Scientist: The target is an MBL fold metallo-hydrolase from an Acidobacteriota bacterium, with this sequence: MNIVVHENTAAQMSRETCEPVTNCDAFKADNAKYLPQTTFADRMTLFGGPDAIDLYYFGRGHTDGDTWIVFRGARTLHTGDMFARKGLPFLDVANGNGSALEFGETLRKAVAGIPDVDIIIPGHNDETLVWDDLVNYSTFYNGIVDAAKAGQAAGQSVEDVVGGYSVPVQLRDFAAEPGRLQSVVQYVFDGQ

The starting design is a 64-residue minibinder: MSSSRRTARPYTQSDGARVFVERVSNTELIVWVYAPDGIVRVRRLRSTEDGSAISAELLRVRRR

Co-folded model of the target and the binder:
């Protein structure tokens, strides 16, 4: 079995010290043989032709190794935790080196850089999404980052931004869950 | 002991291929492609729940 990870993920798995909390302890001693032997930086293709599976990295988001998986012959994108539902993501800033600030641009790069997708299989969600849902997700997430930046520049508190935020009507399929909204706004204020 | 679960009903691509995605668990997808030429292509993706570590496999498909 050949395990593939982004090179940043491989670096996390092979750290000498696993603090704060990481899973690199799982790969120490006799288990070092399970460290991934295949890594990629920007893009990699497994197999070929109609059988191809494309792996993409467009920057930090949920973690610093976020991997977009395309089944080329099936015109299907699997998004994992980067896009699990029509709502705000969990961003693993502390342990996975994720970034609220960078994720907005990561989404723009994914929308621009991934061709030929009809169907999206999200992480942890039985709902099948379509390509336009990802486009709208990018707009939704970036709109929240923009609102946080504007509020900070205006001297608002995180609570003021969160309390005043409303999802635009054209994006009302998307939910700005209060706890996740507060986390994203706080990360933006903190420059993370 | 996760149970097998089907994604939504199969869809037809513009070239006539029919696609069926089976979510076996949060860590396993099987993707079936029935091409217009009668060839069936099957892929298994295994991953961590967050998608960070990936293993993919071509499943052998006998003649259709």
């Amino acid at each position: 079995m050949n395990i593939v990870v982004h090179e940043n993920t491989a670096a996390q798995m092979s750290r000498e010290t696993c603090e704060p909390v990481t899973n690199c302890d799982a790969f120490k001693a006799d288990n070092a043989k399970y460290l991934p032997q295949t890594t990629f930086a920007d893009r990699m293709t497994l197999f070929g032709g109609p059988d191809a599976i494309d792996l993409y990295y467009f920057g930090r988001g949920h973690t610093d190794g976020d991997t977009w998986i395309v089944f080329r012959g099936a015109r299907t994108l699997h998004t994992g935790d980067m896009f699990a539902r029509k709502g705000l993501p969990f961003l693993d800033v502390a342990n996975g080196n994720g970034s609220a600030l960078e994720f907005g641009e990561t989404l723009r790069k994914a929308v621009a850089g991934i061709p030929d997708v009809d169907i999206i299989i999200p992480g942890h969600n039985d709902e099948t999404l379509v390509w336009d849902d990802l486009v709208n997700y990018s707009t939704f997430y970036n709109g929240i980052v923009d609102a946080a930046k504007a509020g900070q520049a205006a001297g608002q508190s995180v609570e003021d931004v969160v309390g005043g935020y409303s999802v635009p009507v054209q994006l009302r399929d998307f939910a700005a869950e209060p706890g996740r909204l507060q986390s994203v706004v706080q990360y933006v204020f903190d420059g993370q | 002991m996760s149970s097998s679960r089907r994604t939504a009903r199969p869809y037809t691509q513009s070239d006539g291929a029919r696609v069926f995605v089976e979510r076996v668990s949060n860590t396993e997808l099987i993707v079936w492609v029935y091409a217009p030429d009668g060839i069936v292509r099957v892929r298994r993706l295994r991953s961590t729940e967050d998608g960070s570590a990936i293993s993919a496999e071509l499943l052998r498909v006998r003649r259709r």

Where do they meet?

Colleague: The binder's strands lie across a largely nonpolar target surface that includes Phe47, Ile53, Ile69, Phe71 and Ile121. Around it are the target's Asp51, its strand at Val4 and its loop from Pro122 to Asp126. Every structure and binding effect we discuss is a computational prediction, not a measurement.

Scientist: What happens with N26Y, in a binder loop?

Colleague: It is predicted to be tolerated, with no real gain, so the starting design remains the running best. Tyr26 rests against target His124, as Asn26 does. Binder Arg23 gains a salt bridge to target Asp126, and binder Glu49 a hydrogen bond to target His124, but these additions bring no overall advantage.

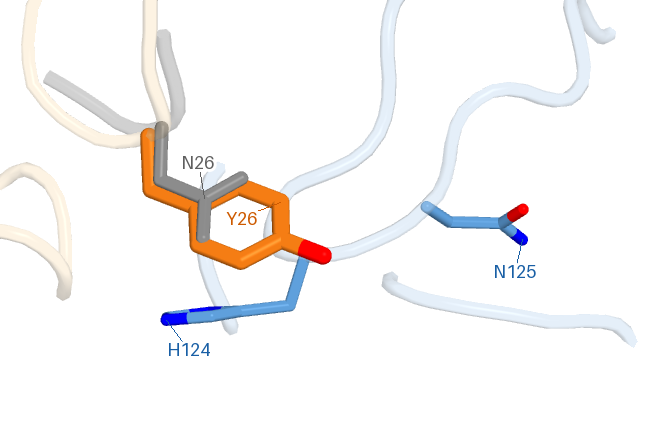
N26Y beside target His124 and Asn125, with the old side chain gray, the new one orange and target residues blue. In every panel, a dashed line is a polar contact in that particular model; the text follows the consensus of the predictions, so the two can differ.

Scientist: And R5S/I54F, in the first and sixth strands?

Colleague: That candidate comes out behind in the prediction, and its placement is uncertain. Serine cannot replace Arg5's salt bridge to target Asp126. Binder Ile54 pairs its backbone with target Val4 and fits against Thr67 and Ile69, where a phenyl ring may be too bulky. Either change could be responsible.

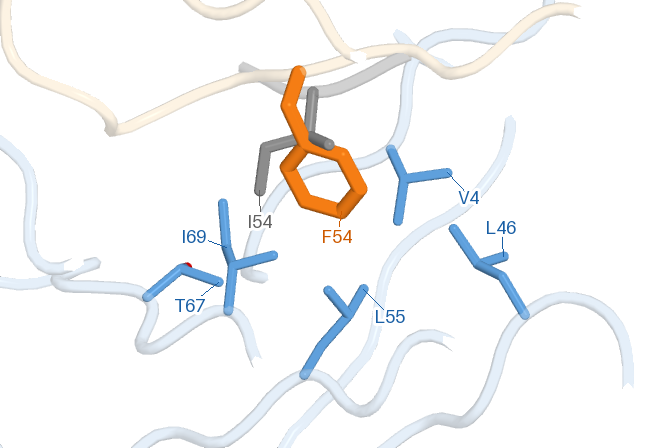
I54F with target Val4, Leu46, Leu55, Thr67 and Ile69.

Scientist: How about L29T/S55A, in the fourth and sixth strands?

Colleague: It is far inferior by the score, with no reliable model of the complex. In the running best, Leu29 lies against target His78 and Ile121, and Ser55 against target Met1. Shorter, more polar threonine may cover leucine's patch poorly, though the pair does not isolate that effect.

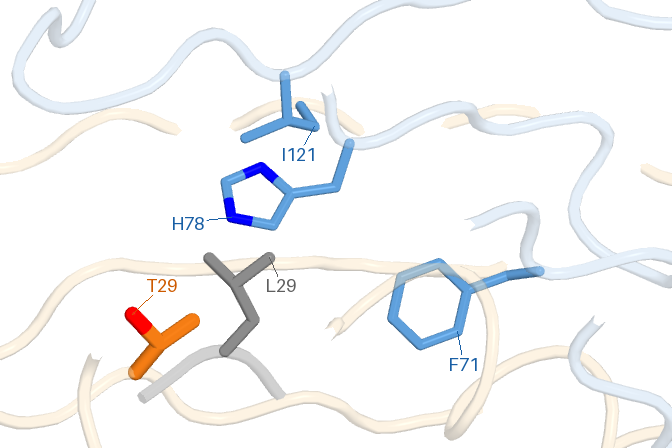
L29T, laid onto the earlier design's pose, with target Phe71, His78 and Ile121.

Scientist: What does Q13R/R43L do, in the second and fifth strands?

Colleague: It comes out ahead in the prediction and becomes the running best. Binder Arg43 forms a salt bridge with target Asp51 and touches Ile53 and Phe71; Leu43 instead sits against target Phe47 and Asp51. Binder Arg13 leans on target Gly73, giving up glutamine's hydrogen bonds to the Gly73 and Ala74 backbone. Binder Tyr11 also loses its hydrogen bond to target Thr76. Leucine may suit the nonpolar surface enough to outweigh these losses, but the credit belongs to the pair.

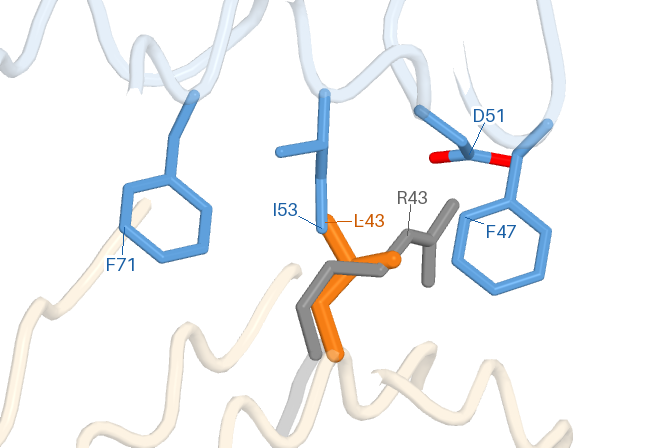
R43L with target Phe47, Asp51, Ile53 and Phe71.

Scientist: From there, what about L29H/R41N, in the fourth and fifth strands?

Colleague: It is predicted to be very damaging. His29 keeps leucine's contacts with target His78 and Ile121 but loses the one with Phe71. Asn41 reduces a salt bridge with target Asp51 to a hydrogen bond, and binder Leu43 comes away from target Phe47. Poorer nonpolar packing and the lost charge pairing may both matter.

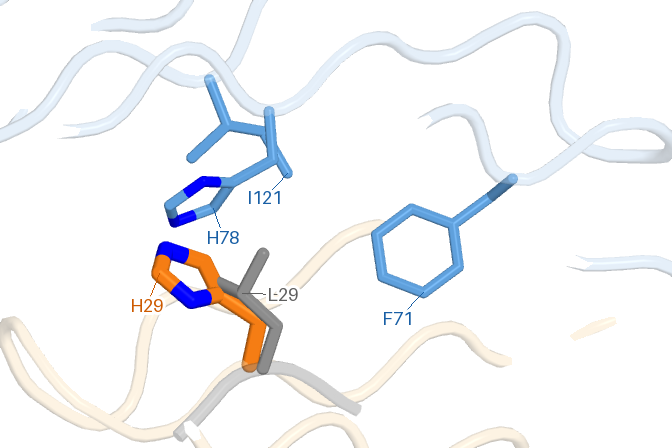
L29H with target Phe71, His78 and Ile121.

Scientist: And R23K alone, in the third strand?

Colleague: This candidate is superior by the score, and the change is carried forward. Arginine's salt bridge to target Asp126 gives way to hydrogen bonds from lysine to the target backbone at Pro122, Gly123 and Asn125. Lysine's compact ammonium group plausibly fits well among the loop's carbonyl oxygens. Nearby, target His124 switches its hydrogen bond from binder Asn26 to binder Glu49.

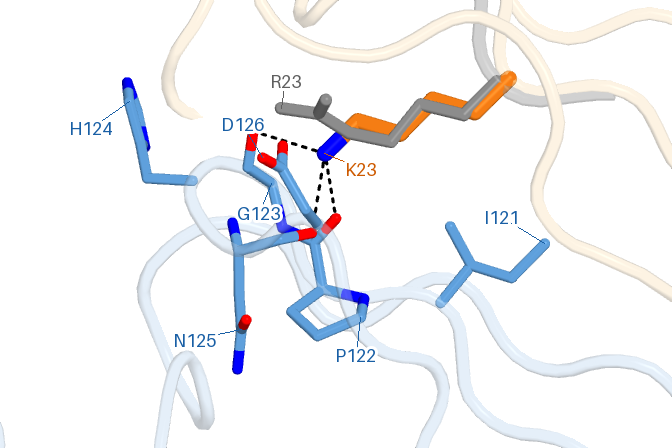
R23K with the target stretch from Ile121 to Asp126.

Scientist: How does N26T/R41Y fare?

Colleague: It falls far behind in the prediction, with no dependable pose. Tyrosine removes the positive charge that binder Arg41 offers target Asp51, while threonine alters the loop residue resting on target His124. The lost salt bridge is a reasonable suspect, but there are no trustworthy new contacts to check.

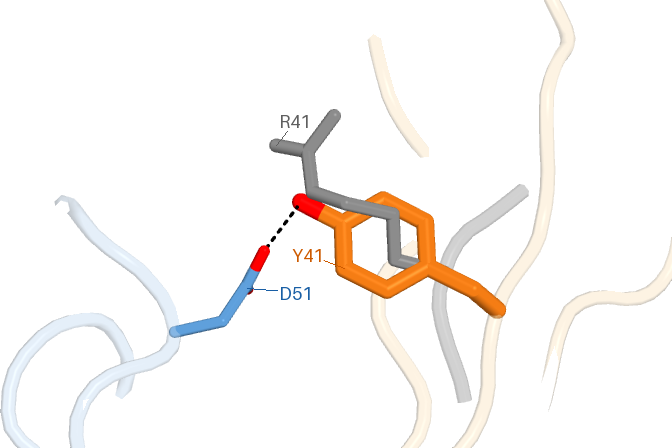
R41Y with target Asp51.

Scientist: What about N26Q/L43G?

Colleague: By the score, it is far inferior. Gln26 stays against target His124 and adds a hydrogen bond to the Gly123 backbone, although binder Glu49 loses its bond to His124. Leu43 in the running best touches target Phe47, Asp51, Ile53 and Phe71, whereas glycine makes no lasting contact. Removing that side chain probably leaves a gap and may loosen the strand.

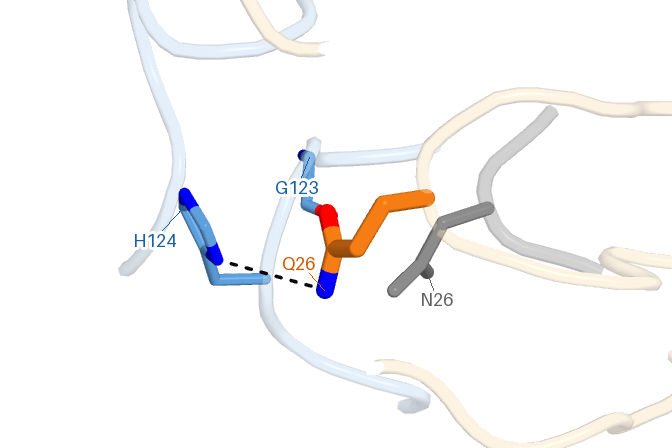
N26Q with target Gly123 and His124.

Scientist: E57K reverses a charge in the sixth strand. What follows?

Colleague: It comes out level in the prediction, so the running best keeps Glu57. Either side chain only grazes target Phe47, which suggests that charge here has little bearing on the interface.

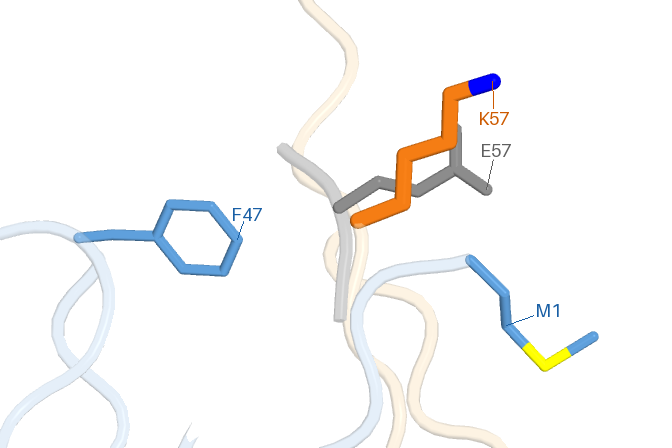
E57K with target Met1 and Phe47.

Scientist: And next door, A56W?

Colleague: That change is predicted to be severely damaging. Binder Ala56 sits directly against target Phe47, and with tryptophan the binder cannot be placed with confidence. The likely reading is that a space suited to a methyl group cannot take an indole ring.

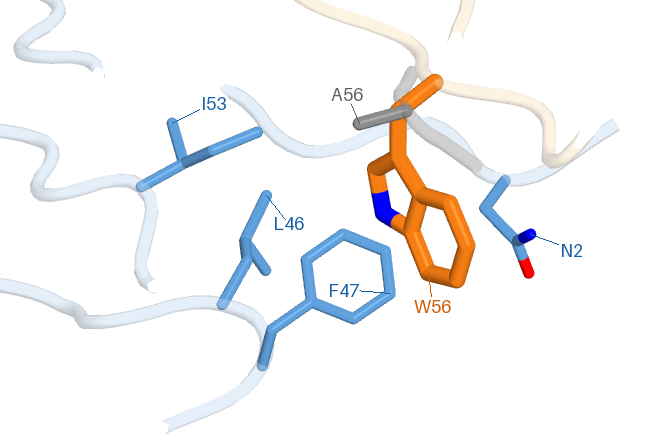
A56W with target Asn2, Leu46, Phe47 and Ile53.

Scientist: What does L29S do by itself?

Colleague: It lands far behind in the prediction. Serine makes a hydrogen bond to target His78 but gives up leucine's packing against Phe71, His78 and Ile121. Binder Glu49's bond to target His124 also goes. This single change isolates position 29 and, consistent with the threonine and histidine candidates, suggests that it needs nonpolar bulk.

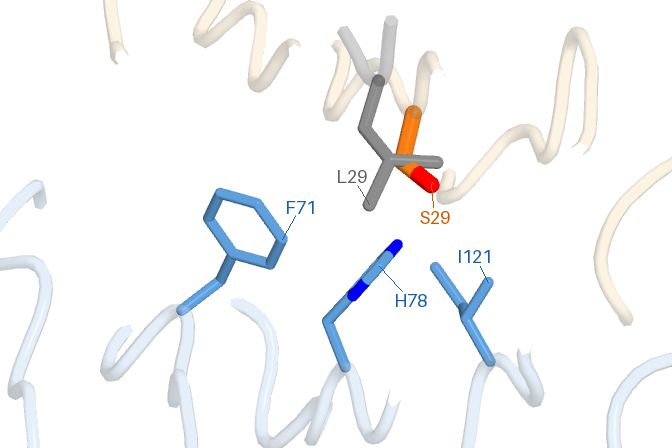
L29S with target Phe71, His78 and Ile121.

Scientist: How about V33T/S52T, in the fourth strand and a loop?

Colleague: The pair is predicted to be advantageous and joins the running best. Val33 has no persistent contact at this stage, and Thr33 only brushes target Asp51. Thr52 keeps serine's light touches on target Val4, Val5, His6 and Thr9 and extends them to Thr63, Gly65 and Thr67. Its extra methyl may fill a little space, but such faint contacts do not really explain the gain.

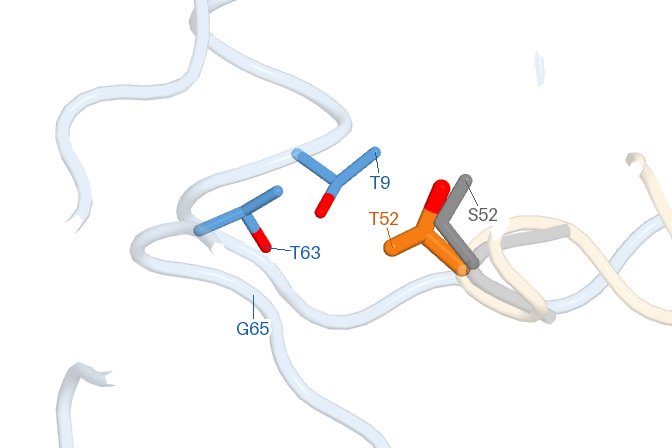
S52T with target Thr9, Thr63 and Gly65.

Scientist: And S3F/L58P, near opposite ends of the binder?

Colleague: It is much inferior by the score. Loop position 3 holds no stable contact with either side chain. In the sixth strand, Pro58 retains leucine's contact with target Phe47 but not with Asp51. Binder Leu29 and Leu43 lose target Ile121 and Ile53, respectively, and binder Arg6 loses its hydrogen bond to the target's Asp126 backbone. Proline lacks a backbone NH and may distort the strand, shifting the wider interface.

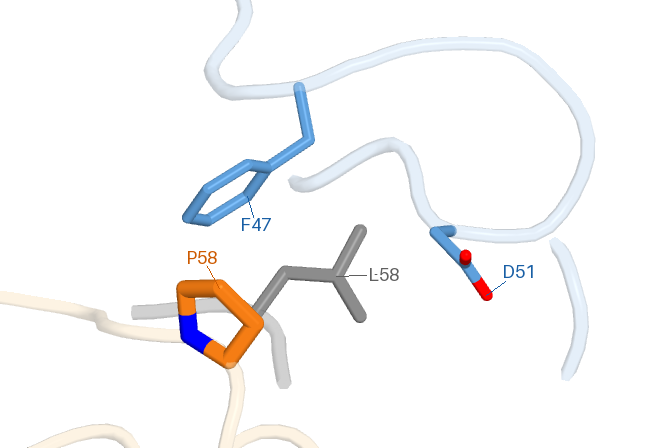
L58P with target Phe47 and Asp51.

Scientist: What happens with I54V/L58P?

Colleague: It too comes out far behind in the prediction. Val54 preserves the backbone pairing with target Val4 and the contact with Ile69, but no longer reaches Leu55 or Thr67. Pro58 again misses target Asp51. New contacts from binder Val21 to target Phe71 and binder Ser55 to target Ile3 do not compensate. Both proline candidates do badly, which casts suspicion on it, though neither tests it alone.

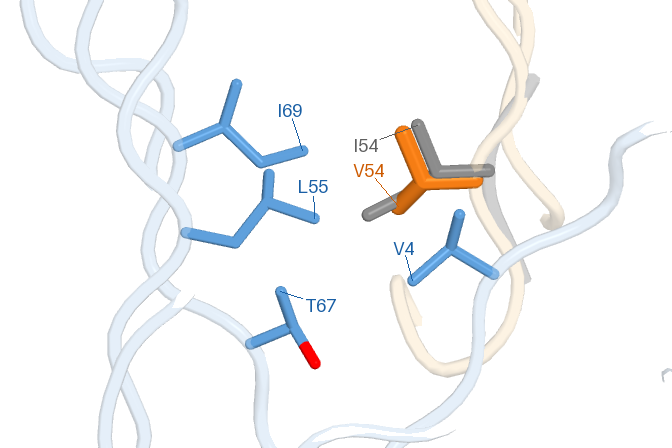
I54V with target Val4, Leu55, Thr67 and Ile69.

Scientist: And R13K/L43T?

Colleague: It is predicted to be damaging and is not kept. Lys13 only skims target Pro50 and Gly73, where arginine rests more closely. Thr43 still meets target Phe47 and Ile53, though with less nonpolar surface to offer. Binder Arg41 gains packing against target Asp51, but binder Arg6 loses its bond to target Asp126, and binder Leu29 its contact with target Ile121. Either shorter side chain could loosen the fit.

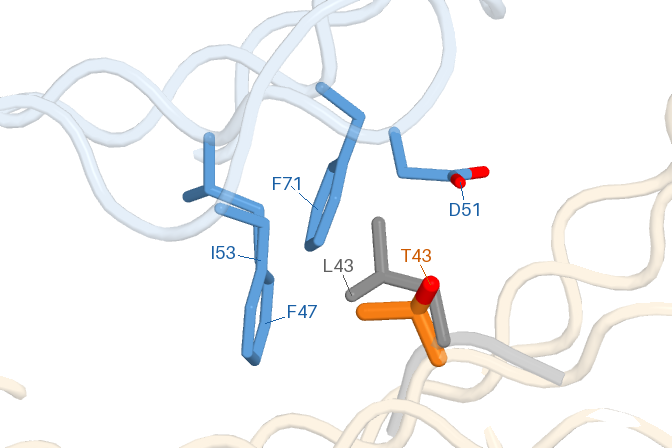
L43T with target Phe47, Asp51, Ile53 and Phe71.

Scientist: Which design is best overall?

Colleague: The one carrying Q13R/R23K/V33T/R43L/S52T. It is far superior to the start by the score, and its interface is predicted with confidence. Its sequence is: MSSSRRTARPYTRSDGARVFVEKVSNTELIVWTYAPDGIVRVLRLRSTEDGTAISAELLRVRRR

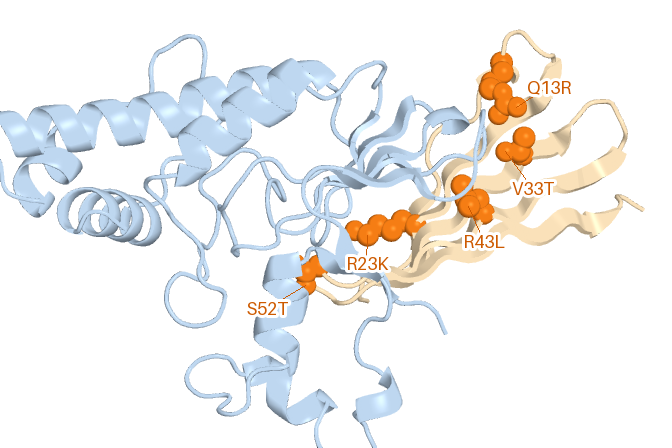
The whole final complex, with the target pale blue, the binder pale orange and the side chains that differ from the start as orange spheres.

Scientist: So what does this target want from a binder?

Colleague: The predictions favor a face of aliphatic side chains on intact strands. Binder Leu29 covers target Phe71, His78 and Ile121, supported by binder Val21 and Val31. Binder Leu43 and Leu45 together cover target Phe47, Ile53, Ile69 and Phe71. In the sixth strand, Ile54 combines packing with backbone pairing to target Val4, while small Ala56 and larger Leu58 meet target Phe47.

Around that face, they favor binder Lys23 bonding to the target's loop backbone and a positive Arg41 opposite target Asp51. Binder Arg13, Thr33 and Thr52 belong to the favored design, although their individual contributions are unresolved. Binder position 26 tolerates tyrosine, and position 57 lysine.

The predictions argue most directly against a small polar residue at binder position 29 and a bulky one at 56. With less certainty, because the changes come in pairs, they also disfavor glycine or threonine at 43, a neutral residue at 41, resizing Ile54 and proline at 58.